Designing a minibinder against a Marinobacter phosphoglycolate phosphatase

The target is phosphoglycolate phosphatase from Marinobacter, with this sequence: MIDTYLFDWGGTLMVDFPGTPGKMCDWKVVQAVDGAPEALEFLSQSAKIYVATGAEESSESEIKGAFSRVGLDKFVSGYFCKSNVGLPKGSPEFLEAILNRLGLPASRAAVVGDSFVKDIKPAMRLGIKPIWLTQENAPRGTEVRVIRSLRELCI

The starting design is a 67-residue minibinder: MSEELKKKMEEFEKILEKFAEKNGIDYYADFLTGNMVVVGPNSMSDEEYERIYKEFKELFEKLRSQL

In silico complex, binder last:
């Protein structure tokens, strides 16, 4: 029973435009990933939604501000980043610290992300349900849920 | 978990890492549960992926059997 979703930020919920300098919260243009409003609205009816990002230079309030600019903040219960977790993303310690702060066992959480190495593999190491948003071929021998669109979360 | 078992799994993980580097893949493997995932690059043909997957699985199962 999954009742908590940890979403990556860039490339998962908001478009990460290649080559754009600076923090996403400061960009002239920000954009939600296609299907993000629908997915977050649906999931928020029965689950808590958090953002768990590798952004090192953005504060929690700056990340929240970026989500407000695309109308997604109202669905998000909290934002975790290096500055408020005290650990960089990409290791199991980051996600483990988040679970501990939430008082949450890994079996009740899912991670949604677009990077196998940065999002999916760390989730699997901790027993967190991995949901991989990708256009790549589905890997074999996997307990990884592969989705092509965030709208697939609306079931 | 014993220190001896932990050391063996770390050694076996290095073997899997070398296989992955040689074949240009990413992977996940859990020696205790037997769960594994093999991820090939988009440029890899289905035939090459299937060959590498089978070889990885055989290697992984061989290593697991020694635990």
């Amino acid at each position: 029973m999954i009742d908590t979703y940890l979403f990556d930020w860039g490339g998962t919920l908001m478009v990460d435009f290649p080559g754009t300098p600076g923090k996403m919260c400061d960009w002239k243009v920000v954009q939600a990933v296609d299907g993000a409003p629908e997915a977050l609205e649906f999931l928020s009816q029965s689950a808590k939604i958090y953002v768990a990002t590798g952004a090192e230079e953005s504060s929690e309030s700056e990340i929240k501000g970026a989500f407000s600019r695309v109308g997604l903040d109202k669905f998000v219960s909290g934002y975790f980043c290096k500055s408020n977790v005290g650990l960089p993303k990409g290791s199991p310690e980051f996600l483990e610290a988040i679970l501990n702060r939430l008082g949450l066992p890994a079996s009740r959480a899912a991670v949604v992300g677009d990077s196998f190495v940065k999002d999916i593999k760390p989730a699997m190491r901790l027993g967190i349900k991995p949901i991989w948003l990708t256009q790549e071929n589905a890997p074999r021998g996997t307990e990884v849920r592969v989705i092509r669109s965030l709208r697939e979360l609306c079931i | 978990m014993s220190e001896e078992l932990k050391k063996k799994m770390e050694e076996f993980e290095k073997i899997l890492e070398k296989f992955a580097e040689k074949n240009g893949i990413d992977y996940y493997a859990d020696f205790l549960t037997g769960n594994m995932v093999v991820v090939g690059p988009n440029s890899m043909s289905d035939e090459e992926y299937e060959r590498i997957y089978k070889e990885f699985k055989e290697l992984f199962e061989k290593l697991r059997s020694q635990l």

All the structures and outcomes here are computed, and none comes from an experiment.

The first step is E50Y, and in the model it moves binding down from the starting design. E50 sits on the binder's second helix, where it lies against the target's R140 and forms a salt bridge with it. Tyrosine still rests on that arginine but has no negative charge to offer, so the lost charge pairing is the likely cost. The starting design stays as the current lead.

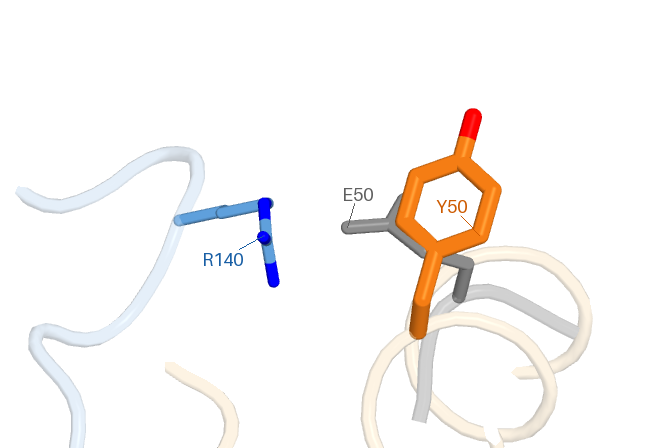
E50Y beside the target's R140, with the old side chain in gray, the new one in orange and the target in blue, as in all the close-ups. Each close-up shows one of several predicted models, with close polar atoms joined by dashes; the description keeps to bonds found in a majority of the models.

Y53D, placed in the current lead, shifts predicted binding unfavorably. One helical turn along from E50, the binder's Y53 covers the target's R140 and G141. An aspartate near an arginine sounds reasonable, but this one makes no lasting contact with the target, and the binder's E50 loses its salt bridge too. The position seems to need the reach and broad face of a large ring.

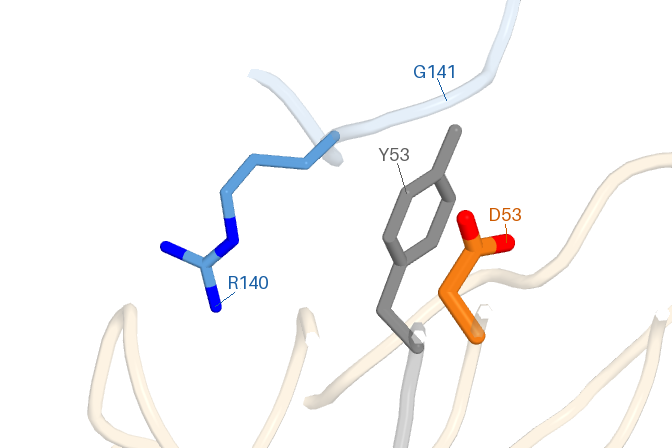
Y53D with the target's R140 and G141.

Next comes Y28S+G40A+Y53H, flagged as a large loss of predicted affinity. In the current lead, Y28 on the binder's first strand leans on the target's M124 and R125 and hydrogen bonds to the M124 backbone, while the binder's loop residue G40 only grazes the target's E136. The variant has no reliable bound pose, so there are no new contacts to inspect. Shrinking both Y28 and Y53 may remove too much surface, but this step cannot separate the three edits.

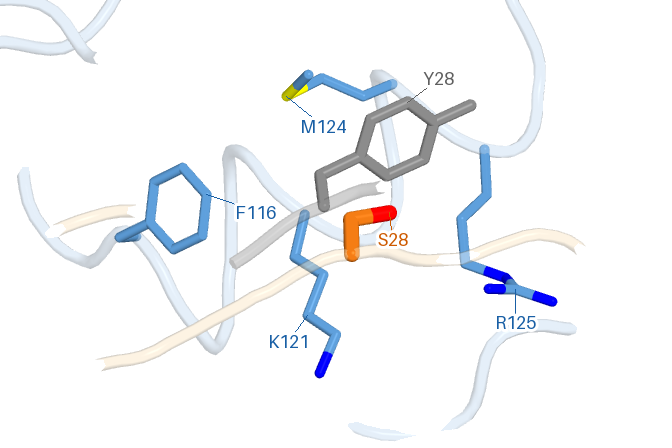
Y28S with the target's F116, K121, M124 and R125.

For predicted binding, Y28E is detrimental. The glutamate lies against the target's K121, M124 and R125 and forms a salt bridge with R125. The binder also gains a salt bridge from D26 to the target's K121 and a backbone hydrogen bond from V38 to the target's R140. What goes is the tyrosine ring and its bond to the M124 backbone. The contacts alone do not explain the decline, though exposed salt bridges compete with water and may be poor payment for a ring over a methionine.

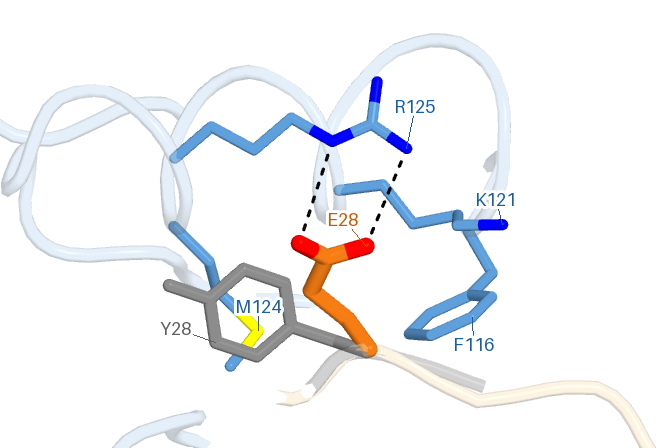
Y28E with the target's F116, K121, M124 and R125.

Comparing N35R with the current lead, the model calls it better. N35, on the binder's second strand, has no steady hold on the target, whereas the longer arginine rests against the target's T142. Next door, the binder's M36 gains a backbone-to-backbone hydrogen bond with T142, and farther off its D26 and Y28 pick up the target's V117 and K121, respectively. No salt bridge appears, so the arginine probably helps by seating the strand against the target's loop. N35R is carried forward in the current lead.

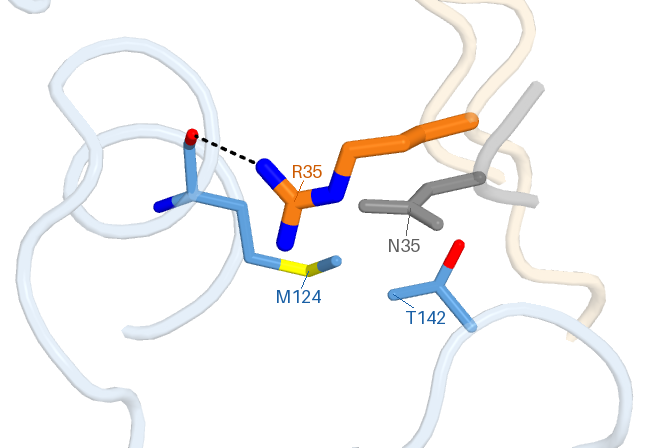
N35R with the target's M124 and T142.

The next step makes three edits, M36Y+V39I+N42D, and the predicted outcome is a steep decline. Before them, the binder's M36 bonds to the target's T142 through its backbone, V39 on the same strand sits against the target's F116 and W132, and N42 in the following loop touches the target's E136. Afterward the model cannot place the binder with confidence. An aspartate beside E136 could bring charge repulsion, and isoleucine could crowd the aromatic pair, but neither edit is tested alone.

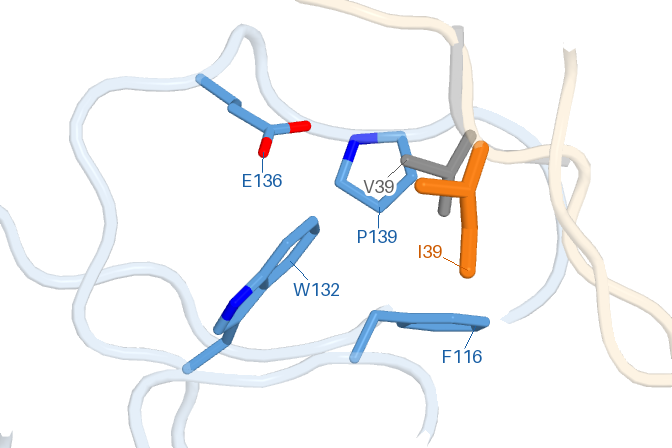
V39I, with the variant laid onto the earlier design's pose, near the target's F116, W132, E136 and P139.

With V39A, modelled binding moves sharply downward. Alanine still touches the target's F116 and W132, and the binder's M44 even gains a backbone hydrogen bond to the target's N137. Back along the strand, however, the binder's R35 and V37 come away from the target's T142, and M36 loses a hydrogen bond to it. Valine's two methyl groups probably fill the space by the aromatic rings in a way that keeps the whole strand in place.

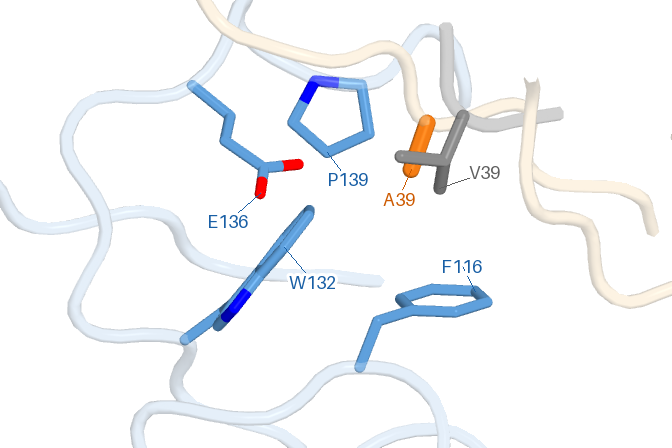
V39A with the target's F116, W132, E136 and P139.

Putting Y27F+Y28F+V37F into the current lead gives an unfavorable shift in predicted binding. On the binder, F27 keeps the backbone hydrogen bond to the target's K121. F28 stays on the target's M124 and R125, but leaves K121 and has no hydroxyl for the M124 backbone. The binder's V37 had nestled among the target's F116, M124, P139, T142 and V144, and F37 trades P139 for E143.

The pose shifts as well. New salt bridges join the binder's E13 to the target's K121 and R125, and the binder's R35 to the target's E143. Meanwhile R35's contact with the target's T142 and the backbone pairing between the binder's M36 and T142 both disappear. The bulky ring at 37 may be displacing the strand, although the other two edits could contribute.

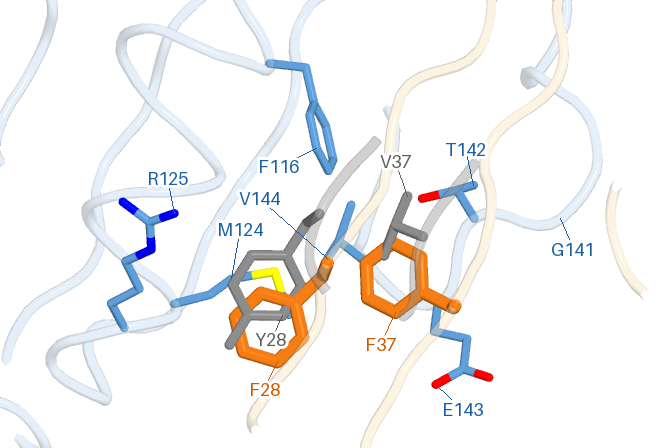
V37F and Y28F with the target's F116, M124, R125, G141, T142, E143 and V144.

V37M on its own is flagged for a loss of predicted affinity. Methionine keeps the target's F116, M124, P139 and V144 but lets go of T142, and the binder's Y28 slips off the target's K121. The side chain is still hydrophobic, so shape is the more likely problem. A flexible, unbranched chain may fit this patch less snugly than valine does.

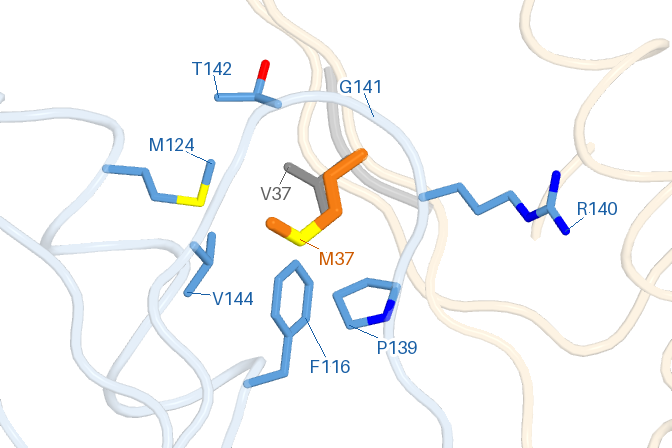
V37M with the target's F116, M124, P139, R140, G141, T142 and V144.

For binding, V37A+E50A+Y53N is predicted to be strongly detrimental, and no dependable pose emerges. These edits trim the binder's side chain in the hydrophobic patch, remove the charge that pairs with the target's R140, and take away the ring lying on that arginine. Weakening both regions at once is a plausible cause, with each edit's share unknown.

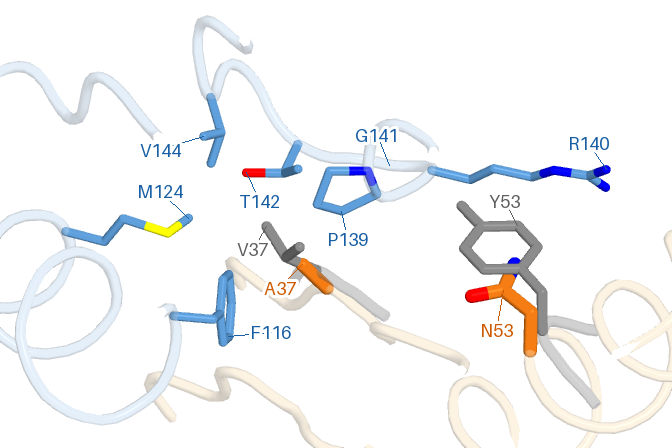
V37A and Y53N with the target's F116, M124, P139, R140, G141, T142 and V144.

R35T, set against the current lead, comes out worse in the model. Threonine usually suits a strand, but here it only brushes the target's M124 and E143 and does not take over the arginine's contact with T142. The binder's M36 loses its hydrogen bonds to T142, and its Y28 leaves the target's K121. This roughly reverses what N35R gained, supporting the idea that a long side chain here steadies the strand.

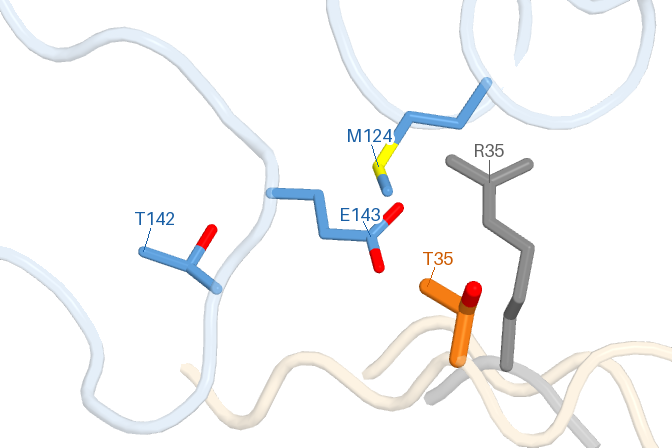
R35T with the target's M124, T142 and E143.

The binder next receives Y28W, and the computed result is a large decline in binding. Tyrosine reaches the target's K121, M124 and R125 and bonds to the M124 backbone, while tryptophan keeps only the contact with M124. The binder's M36 also loses a hydrogen bond to the target's T142. Taken with Y28E, this suggests that tyrosine's particular size and shape matter, since neither a charge nor a larger ring replaces it.

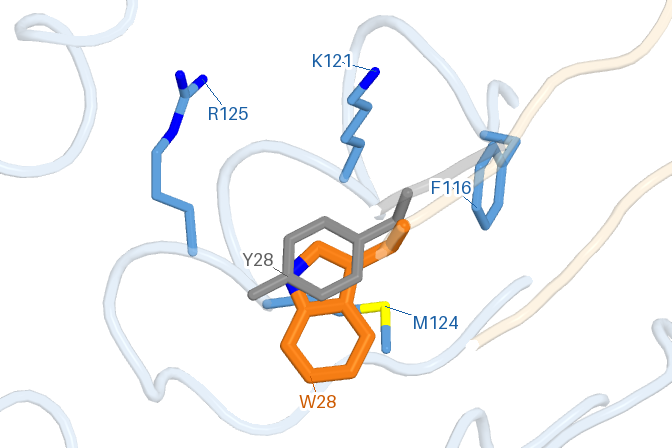
Y28W with the target's F116, K121, M124 and R125.

After Y53H, the model has binding falling well below that of the current lead. The smaller, more polar ring hardly reaches the target's R140. The binder's N42 gains a hydrogen bond to the backbone of the target's E136, but its R35 and M36 lose their grip on the target's T142. As with Y53D, the effects spread beyond the edited position, which suggests that a full-sized ring helps hold the target's loop against the binder.

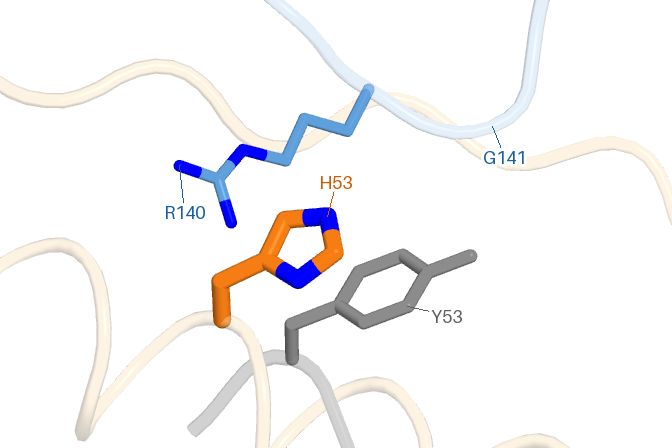
Y53H with the target's R140 and G141.

Y27R in the current lead shifts predicted binding very unfavorably, leaving no trustworthy pose. The binder's Y27, on the first strand, meets the target only through a backbone hydrogen bond to K121, which arginine could also make, so the contacts do not account for the result. The tyrosine may support the binder's own fold, or a positive charge may be unwelcome near the target's lysine.

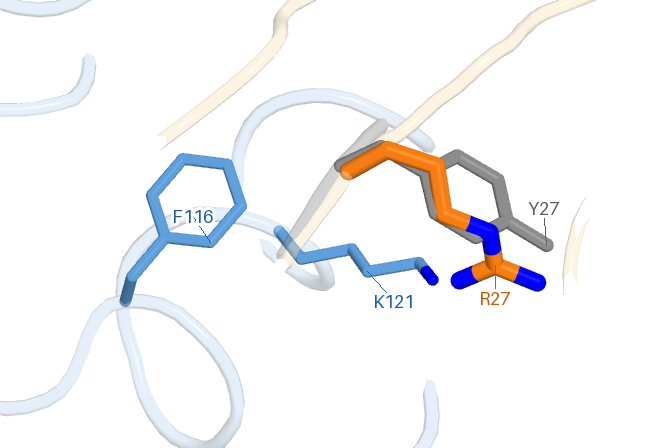
Y27R, with the variant laid onto the earlier design's pose, near the target's F116 and K121.

Y27G is flagged for a large drop in expected affinity, again without a confident pose. Glycine adds no charge, so repulsion cannot explain both edits at this position. The simpler inference is that the ring helps hold the binder's first strand in shape to meet the target's K121. Phenylalanine did preserve that backbone bond in the earlier triple edit.

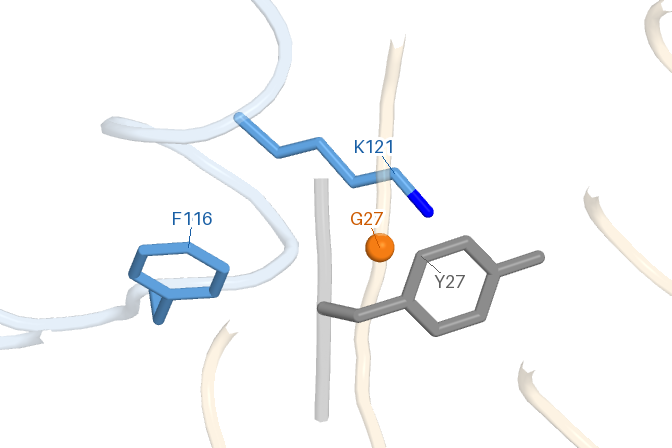
Y27G with the target's F116 and K121.

For predicted binding, V37L is beneficial. Leucine keeps the target's F116, M124 and P139 and exchanges T142 and V144 for G141. The binder's second helix engages differently too: Y53 touches the target's G141, and Y49 settles against the target's N137 and bonds to the backbone of A138 in place of R140. The binder's D26 and Y28 give up the target's V117 and K121. Given the result with methionine, a little extra reach seems to help when the side chain remains compact and branched. V37L joins N35R in the current lead.

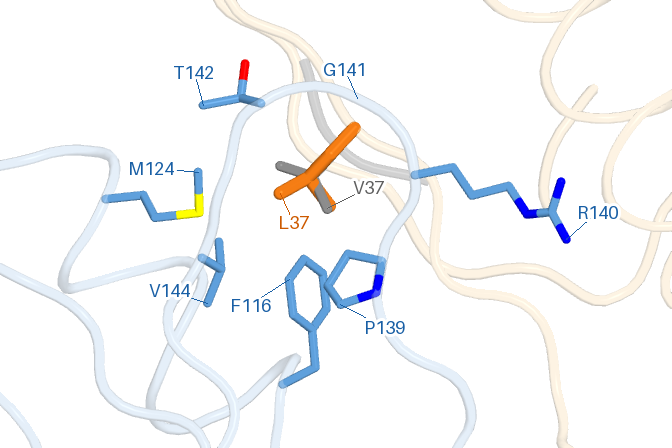
V37L with the target's F116, M124, P139, R140, G141, T142 and V144.

Measured against the current lead only by computation, M36N+G40A+Y53F is predicted to bind better. The binder's N36 keeps methionine's backbone hydrogen bonds to the target's T142, A40 skims the target's N137 as glycine did, and F53 covers the target's R140 and G141 as tyrosine did. The binder's Y49 regains its bond to the R140 backbone. So little changes that the contacts explain the gain only in part, and no single edit can take the credit. The hydroxyl at 53 does appear dispensable in this setting. All three edits are kept.

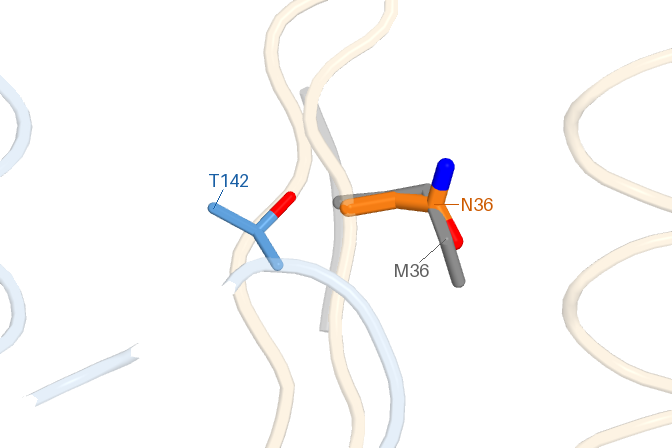
M36N with the target's T142.

The best design overall carries N35R+M36N+V37L+G40A+Y53F and is predicted to bind far better than the start, with a confidently modelled interface: MSEELKKKMEEFEKILEKFAEKNGIDYYADFLTGRNLVVAPNSMSDEEYERIFKEFKELFEKLRSQL

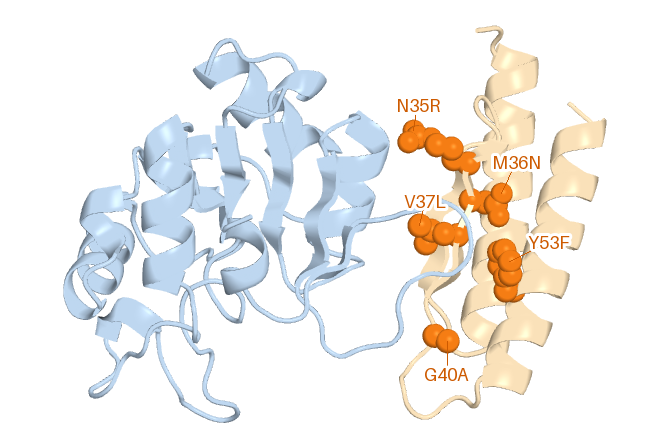
The whole final complex, with the target in pale blue, the binder in pale orange and the side chains that differ from the start as orange spheres.

The predictions favor a binder that lays a strand along the target's loop from P139 to T142. In the final design, the binder's N36 and V38 pair with the backbone of the target's T142 and R140, helped by a long arginine at 35. Branched hydrophobic side chains fill the neighboring patch, with leucine at 37 against the target's F116 and M124, and valine at 39 against F116 and W132. Just beyond, the binder's P41 and N42 hydrogen bond to the target's Q135 to N137 stretch.

Around the target's R140, the model favors both negative charge and large rings, supplied by the binder's D46, E50, Y49 and F53. On the target's helix, it favors the binder's tyrosine at 28 over M124 and R125, with the binder's E13 pairing with R125. It also favors keeping an aromatic residue at binder position 27, whose backbone meets the target's K121.

The predictions argue against shrinking the binder's side chains at 35, 39 or 53, putting methionine at 37, removing the ring at 27, removing the charge at 50, or replacing Y28 with glutamate or tryptophan. Extra salt bridges do not rescue the variants that gain them, and losing the strand's hold on the target's T142 repeatedly goes with weaker predicted binding.